# Nanobody substitutions against a Streptomyces BsuPI domain protein

The target is an intracellular proteinase inhibitor BsuPI domain-containing protein from Streptomyces.

Target sequence: MRSVKESYRPDEKPKFELVVKNSGGSACKVNFGATAAMFVITDDKGEEHVWNSGDCVRGTGAVLFEVPGSGETKRTVEWDRRRSAPQCATPSGPTAAVPGTYRVEVKVAGVTDRTEFTLEKA

Starting nanobody, numbered sequentially along the chain: EVQLVESGGGLVQPGGSLRLSCAASDYTFSKYDFGWYRQAPGKGREFVAAIEVDGSTDYADSVKGRFTISRDNSKNTVYLQMNSLRAEDTAVYYCAAARAESLGYDYWGQGTQVTVSS

Predicted structure:
């Protein structure tokens, strides 16, 4: 997984590209459904949680992507720069994430990956 | 930017039916997945139903067989048909919208109250 840009202007939403590679000889399917894939955004040290995909799930169904044998598939996702809280609650304090350096982590199909990005100040 | 306005809430007896509507702005309706959520007093907001751009649907176990989500792209409106209502269904119902590539919901409505009482 990589951030499409290293830094984002205040009017831009961060975008992350996930590349799933299959070294096996036959095609496989990977579940990106809200209950099978987890995304977490924290500060750059992983200490303060900013956003978590489990806080407000978009449903319970599987979202299957086929990965060709000896090939890859790509998926781009976008974050709206807003903090989250469990059970779709409104976070205490400002909803918008402040300028700074952040880490995004994904766990899917038992594999964990992460990258960093920066939100620029105005 | 999408604006969402829920309507159709009200007071209904147990076993009754209600149909909620979520009207969206004209510009981008066909690009969005939609969901219905509800929040009872003193509880967190819980998932009720979702409908994707392609028309695929998903339901919480507690409402399967009783609630039906649908969308009408020509009217920029999402519906929730609620049948066989129970006291436990009493809540504020929220509509939410997200593009398929968005990690979470981009927009939320203000909510409509549904009360199921004898």
């Amino acid at each position: 997984m990589r951030s499409v840009k290293e830094s984002y202007r205040p009017d831009e939403k961060p975008k992350f590209e996930l590349v799933v590679k299959n070294s096996g000889g036959s095609a496989c399917k990977v579940n990106f459904g809200a209950t099978a894939a987890m995304f977490v955004i924290t500060d750059d040290k992983g200490e303060e949680h900013v956003w978590n995909s489990g806080d407000c799930v978009r449903g319970t169904g599987a979202v299957l992507f086929e990965v060709p044998g000896s090939g890859e598939t790509k998926r781009t996702v976008e974050w709206d720069r807003r903090r989250s809280a469990p059970q779709c609650a409104t976070p205490s304090g400002p909803t918008a994430a402040v300028p700074g350096t952040y880490r995004v982590e994904v766990k899917v199909a038992g594999v964990t990956d992460r990258t960093e990005f920066t939100l620029e100040k105005a | 930017e999408v604006q969402l306005v829920e309507s159709g809430g009200g007071l209904v007896q147990p076993g009754g039916s209600l149909r909620l509507s979520c009207a969206a702005s004209d510009y981008t309706f066909s690009k969005y997945d939609f969901g219905w959520y509800r929040q009872a007093p003193g509880k967190g907001r819980e998932f009720v139903a979702a409908i994707e751009v392609d028309g695929s649907t998903d339901y919480a176990d507690s409402v399967k067989g009783r609630f039906t989500i649908s969308r009408d792209n020509s009217k920029n409106t999402v519906y929730l048909q609620m049948n066989s209502l129970r006291a436990e269904d009493t809540a504020v119902y929220y509509c939410a919208a997200a593009r398929a590539e968005s990690l979470g919901y981009d927009y939320w409505g203000q909510g409509t109250q549904v009360t199921v009482s004898s």

All structures and outcomes here are computed predictions, not laboratory measurements.

## D58H and Y107F

Q: With D58H and Y107F, is the binder predicted to become less sticky toward the target?

A: Yes, it is predicted to be less sticky than the starting design, which remains the incumbent. In CDR2, binder D58 hydrogen-bonds to target T60 and to the backbone of the T60–G61 loop. Histidine only rests against G61, so the lost bonds are a likely cost. Binder position 107 grazes target R82 with either ring.

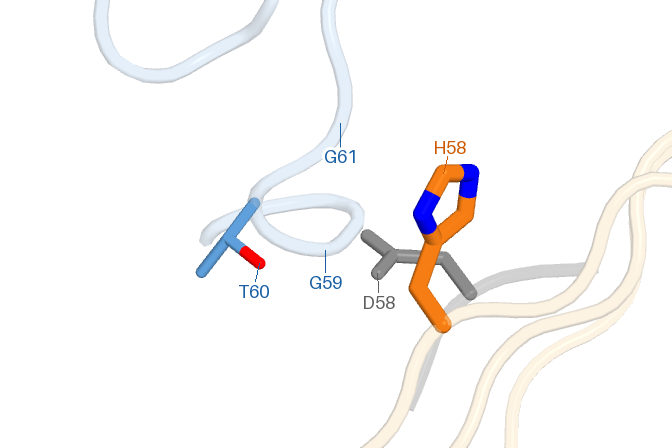
D58H beside target G59, T60 and G61, with the old side chain gray, the new one orange and target residues blue. Dashes in these pictures mark polar contacts in a single prediction; the description keeps to bonds found in a majority of the models.

## A98G, Y105S and D106S

Q: Is the A98G, Y105S, D106S candidate a stronger binder in the model?

A: No, it is predicted to be far weaker, and has no reliable pose. In the incumbent's CDR3, Y105 lies against target R58, A98 brushes it, and the backbones of 105 and 106 bond to target R82. Shrinking the side chains around that arginine may leave it poorly supported.

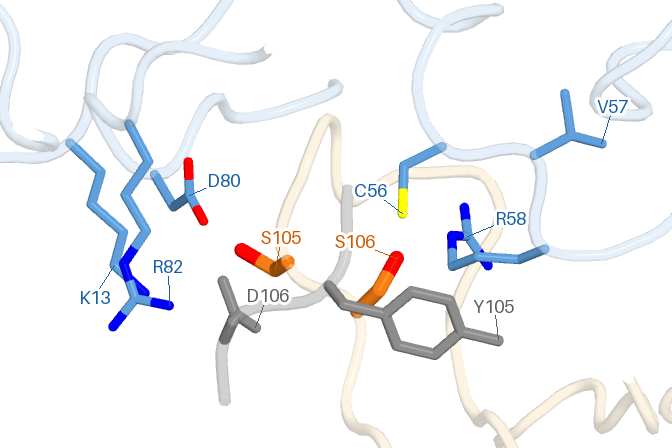
Y105S and D106S near target C56, R58, D80 and R82.

## D54S, S102P and L103I

Q: Is the D54S, S102P, L103I candidate worth synthesizing for tighter predicted binding?

A: No, it is expected to bind much worse, and its placement is uncertain. Binder L103 in CDR3 sits among hydrophobic target F16, F39, W51 and V77, while the backbone of binder S102 bonds to target R58. Proline's rigidity or isoleucine's branching could disturb this arrangement. Binder D54 has no lasting contact to lose.

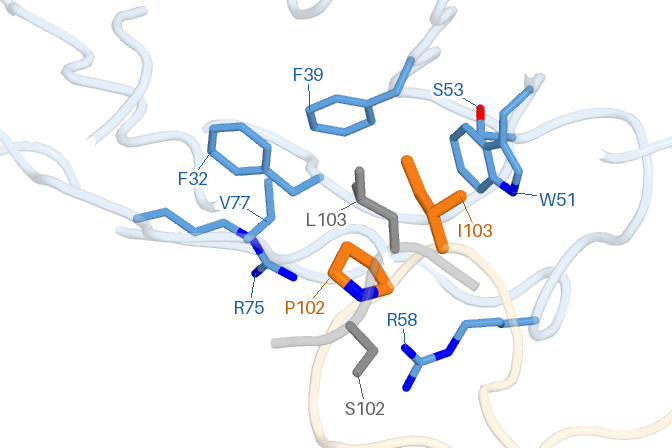
L103I and S102P laid onto the incumbent's pose, near target F39, W51, R58 and V77.

## G104W and Y105T

Q: How would G104W and Y105T change the binder's modelled engagement with the target?

A: They greatly weaken predicted engagement, leaving no dependable pose. Binder G104 lightly touches target W51 and R58, where tryptophan may not fit. Threonine also removes the ring that binder Y105 lays against R58, so either substitution could be responsible.

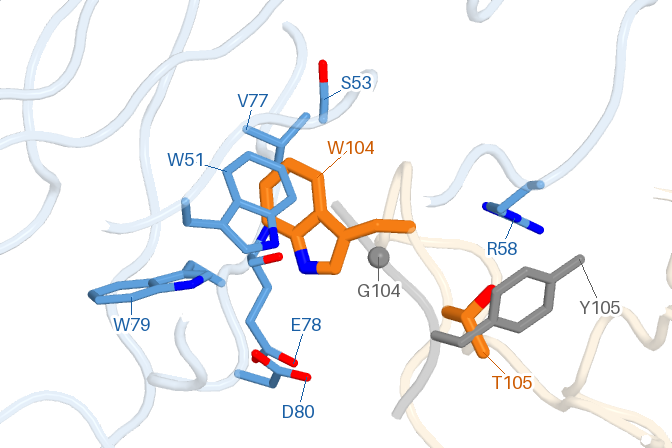
G104W and Y105T near target W51, R58, W79 and D80.

## Y59F, E101R and L103F

Q: Do Y59F, E101R and L103F bring stronger predicted binding than the incumbent's?

A: No, computed binding weakens sharply, and no pose can be trusted. Binder E101 pairs backbone to backbone with target strand residue E78 despite their like charges. Arginine looks complementary, but the combination fails, perhaps because phenylalanine fits the leucine's hydrophobic site poorly. Binder Y59 only skims target T60 in the incumbent.

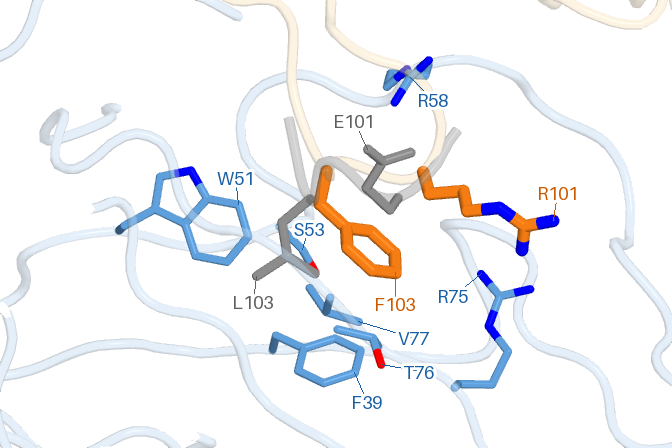
L103F and E101R near target F39, W51, R75 and V77.

## Y105G and D106N

Q: Do Y105G and D106N make the modelled binder less sticky?

A: Yes, it is predicted to be less sticky. Glycine gives up the packing on target R58, though its backbone bonds to target D80. Asparagine keeps the backbone bond to target R82 and removes a like charge near D80. Salt bridges from binder D33 to target R58 and binder R99 to target E78 also disappear, and these losses may outweigh the charge relief.

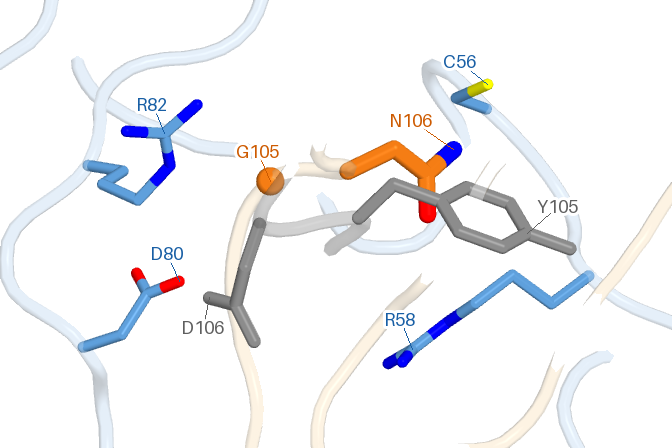
Y105G and D106N near target R58, D80 and R82, with the old binder laid onto the new pose.

## A50D, E101H and L103H

Q: Is the A50D, E101H, L103H candidate predicted to be a stronger binder?

A: No, it is computed to be much weaker, without a credible pose. Binder A50 in CDR2 lies at the edge of target R58, where an acid might seem welcome. However, histidine at binder 103 would bring a polar ring among target F16, F39 and W51, one plausible cause of the loss.

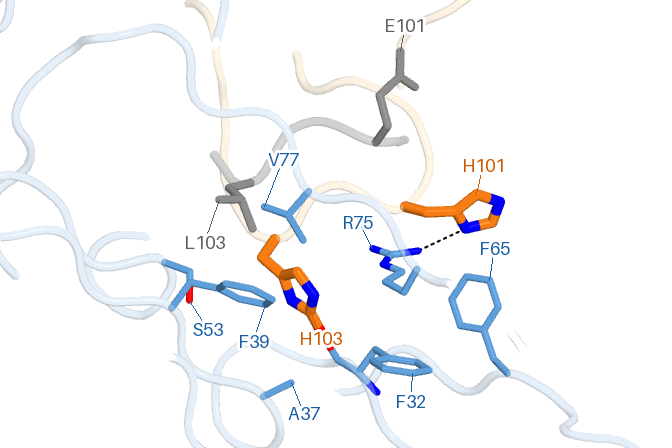
L103H and E101H near target F32, F39, R75 and V77.

## D33E, L103V and D106L

Q: Do the predictions make D33E, L103V and D106L worth synthesizing for tighter binding?

A: No, far worse binding is expected, and the pose is unresolved. Glutamate lengthens the CDR1 side chain that forms a salt bridge with target R58, valine shortens the reach into the hydrophobic site, and leucine replaces an acid near target D80 and R82. Their effects cannot be separated.

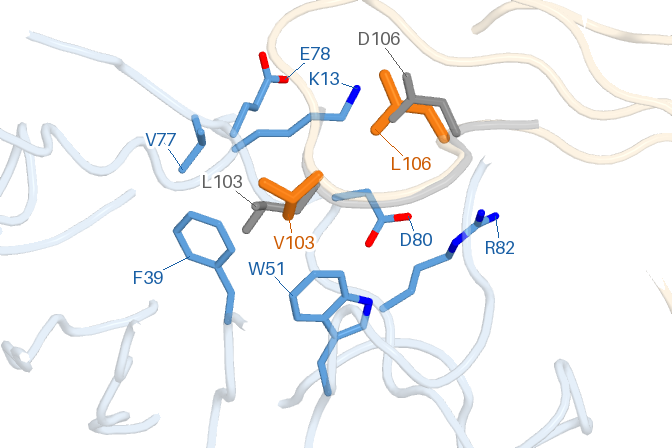
L103V and D106L near target F39, W51, D80 and R82.

## A98W and G104S

Q: How would A98W and G104S change predicted engagement?

A: They strengthen it in the model, and this candidate becomes the incumbent. Binder W98 packs against target R58, which alanine hardly reaches; an aromatic face suits arginine's flat, charged end. Binder S104 adds hydrogen bonds to target D80 and, through its backbone, to R58. Binder F47 also settles against R58, while binder D33 loses its salt bridge. Either substitution, or both, may drive the gain.

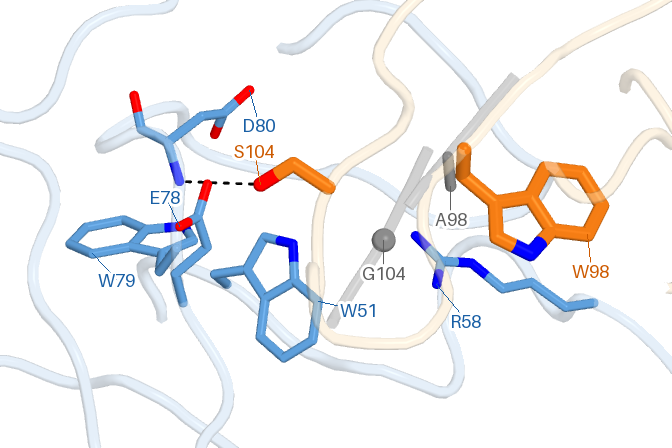
G104S and A98W near target W51, R58 and D80.

## E52K, Y105P and D106S

Q: Do E52K, Y105P and D106S bring stronger computed binding than the incumbent's?

A: Yes, stronger binding is predicted, and all three carry forward. Binder P105 loses tyrosine's hydrogen bonds to the target C56–V57 backbone but still packs on C56 and R58, so an aromatic ring appears unnecessary. The backbone of binder S106 bonds to target R82, and binder K52 just reaches target V63. Binder R99 loses both its salt bridge to target E78 and its closeness to positive target K13. The contacts single out no cause.

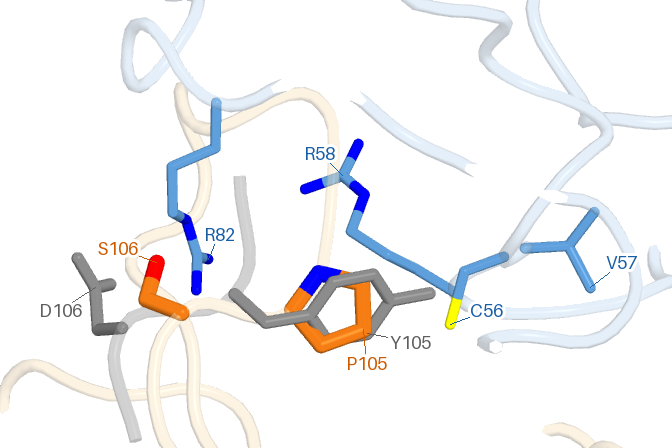
Y105P and D106S near target C56, V57, R58 and R82.

## S102V and S106W

Q: With S102V and S106W, is the binder expected to become less sticky?

A: Yes, much less sticky in the prediction. Binder V102 keeps the backbone bond to target R58. Binder W106 trades the bond to target R82 for packing on C56, V57 and R58, while binder A100 loses its backbone bond to R58. The added bulk may shift CDR3 unfavorably, although valine could also contribute.

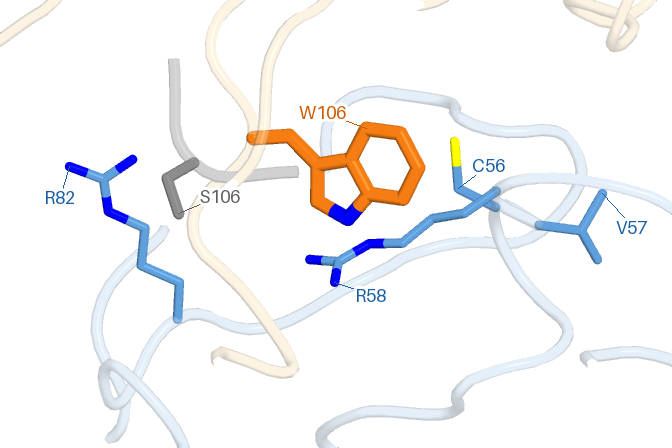
S106W near target C56, V57, R58 and R82.

## W98Y, S102K and P105Q

Q: Is the W98Y, S102K, P105Q candidate modelled as a stronger binder?

A: No, it is predicted to be far weaker and cannot be placed reliably. All three incumbent residues contact target R58. Tyrosine offers it a smaller face, lysine brings a like charge, and glutamine replaces compact packing with a flexible polar chain. Any of these could hurt.

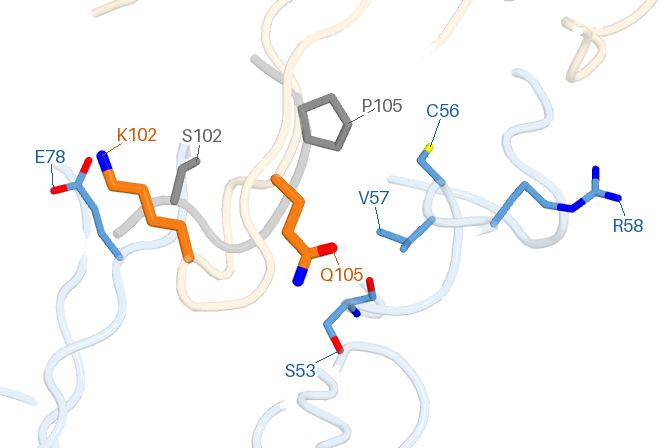
P105Q and S102K near target C56, R58 and E78.

## P105V and S106D

Q: Is the P105V, S106D candidate worth synthesizing for tighter predicted binding?

A: Yes, likely so: computed binding improves, and it becomes the incumbent. Binder V105 retains the packing on target R58 and the backbone bond to target R82, which the restored D106 only brushes. Binder L103 gains contact with target F16, and binder R99 regains its salt bridge to target E78, though it again nears target K13. The benefit may come from how the whole loop sits.

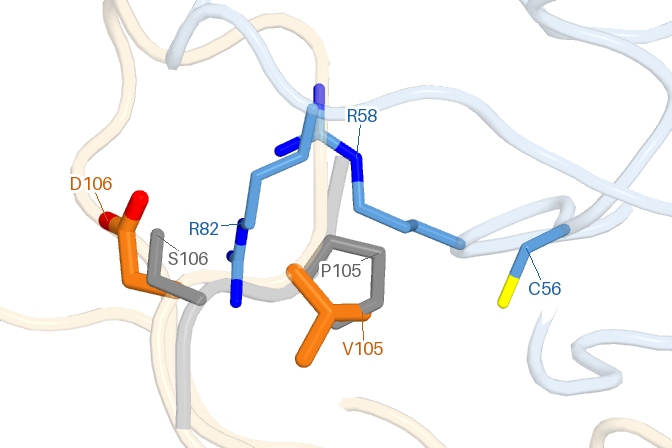
P105V and S106D near target C56, R58 and R82.

## E101K and L103R

Q: How would E101K and L103R change computed engagement?

A: Predicted engagement weakens greatly. Binder R103 loses target F16, F39 and V77 and lies against W51, W79 and D80, consistent with a charge avoiding the hydrophobic site. Both substituted positions lose their backbone pairing with target E78, and binder R99 loses its salt bridge.

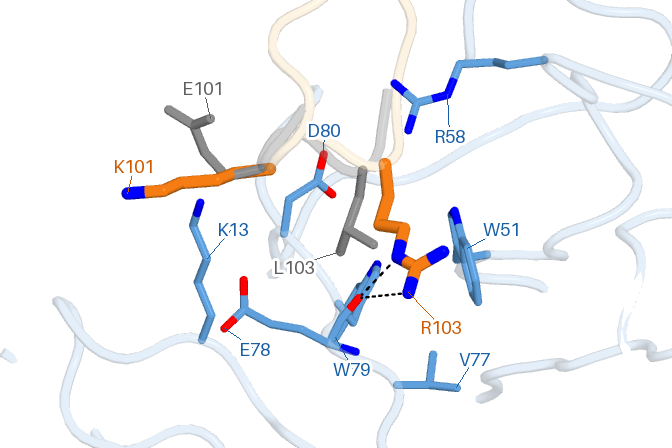
L103R and E101K near target K13, W51, E78 and D80, with the old binder laid onto the new pose.

## S102R and L103W

Q: Do S102R and L103W bring stronger predicted binding than the incumbent's?

A: No, modelled binding weakens by a wide margin. Binder W103 keeps most of leucine's contacts and reaches the target's I41 and V104. Binder R102 takes over the salt bridge to target E78 from binder R99, along with its closeness to target K13. These contacts do not explain the loss, though crowding is possible.

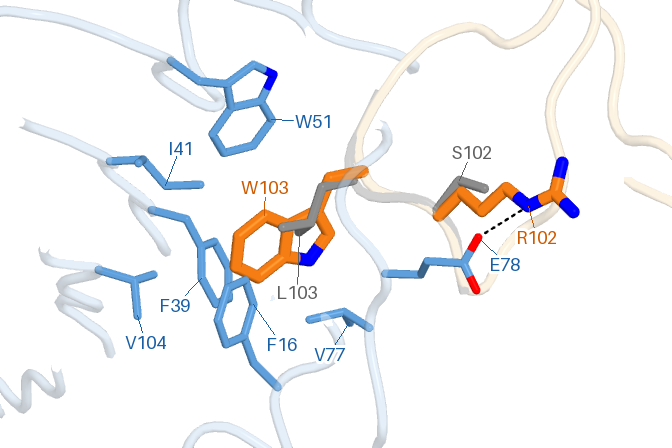
L103W and S102R near target F16, F39, I41, W51 and E78.

## A50G and L103N

Q: Do A50G and L103N make the binder less sticky in the model?

A: Yes, it is predicted to be less sticky. Binder N103 hydrogen-bonds to the backbone of target E78 and D80 but leaves F16, F39 and V77, and binder R99 and E101 lose their bonds to E78. The new polar contacts apparently do not compensate. Glycine at binder 50 gives up only a faint touch on target R58.

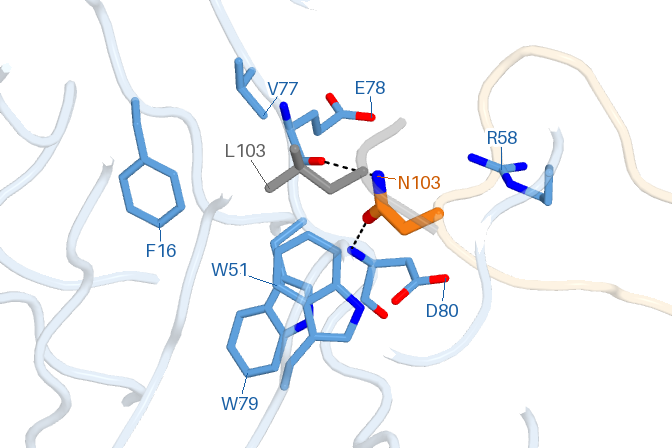
L103N near target F16, W51, E78 and D80.

## A100F and L103H

Q: Is the A100F, L103H candidate expected to be a stronger binder?

A: No, it is predicted to be far weaker. Binder H103 stays against target W51 and E78 but loses F16, F39, V77 and W79, suggesting a poor match to the hydrophobic site. Binder R99 and E101 again lose their bonds to E78, and binder F100 merely grazes target R58.

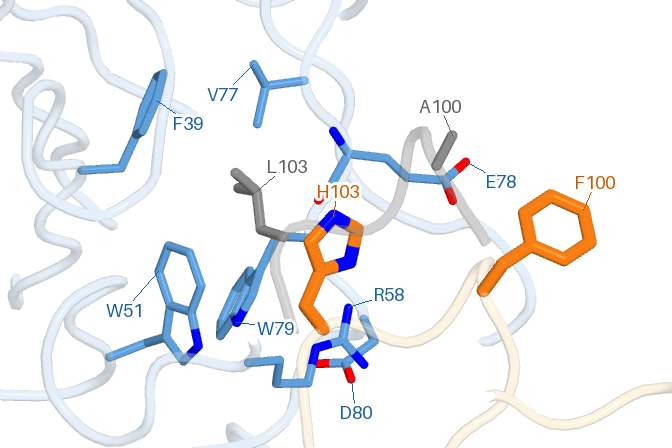
L103H and A100F near target F39, W51, R58 and E78.

## The resulting design: E52K, A98W, G104S and Y105V

The best design is the incumbent established by P105V and S106D, and it is predicted to bind far better than the start. Position 106 is back to its original aspartate.

Final sequence: EVQLVESGGGLVQPGGSLRLSCAASDYTFSKYDFGWYRQAPGKGREFVAAIKVDGSTDYADSVKGRFTISRDNSKNTVYLQMNSLRAEDTAVYYCAAWRAESLSVDYWGQGTQVTVSS

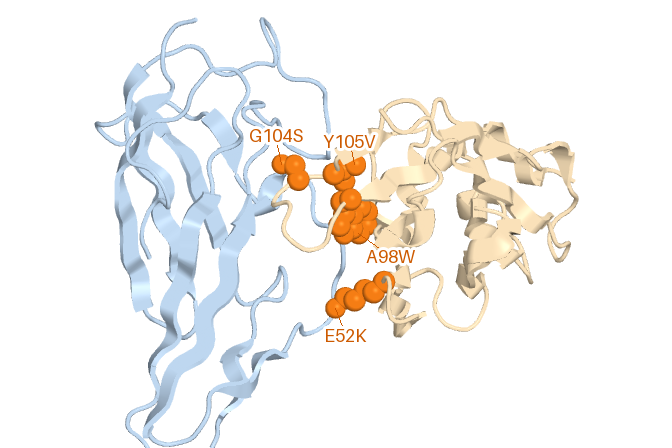
The whole final complex, with the target pale blue, the binder pale orange and side chains that differ from the start as orange spheres.

## What this target wants from a binder

The predictions favor leucine at binder 103, set among target F16, F39, W51, V77 and W79, with the backbones of binder 101 and 103 paired to target E78. Every candidate replacing this leucine fares worse, although each also carries other substitutions.

Around target R58, they favor tryptophan at binder 98 together with a small hydrogen-bonding serine at 104, serine retained at 102, and a compact nonpolar residue such as valine at 105. Binder D58 supplies hydrogen bonds to the target T60–G61 loop, while framework Y37, R45, F47 and W108 hold the target loops around C56 and C88.

The predictions argue against polar, charged or reshaped side chains at binder 103, glycine or a nonaromatic polar residue at 105, and tryptophan at 104 or 106. Each of these cautions is inferred from substitutions made in combination.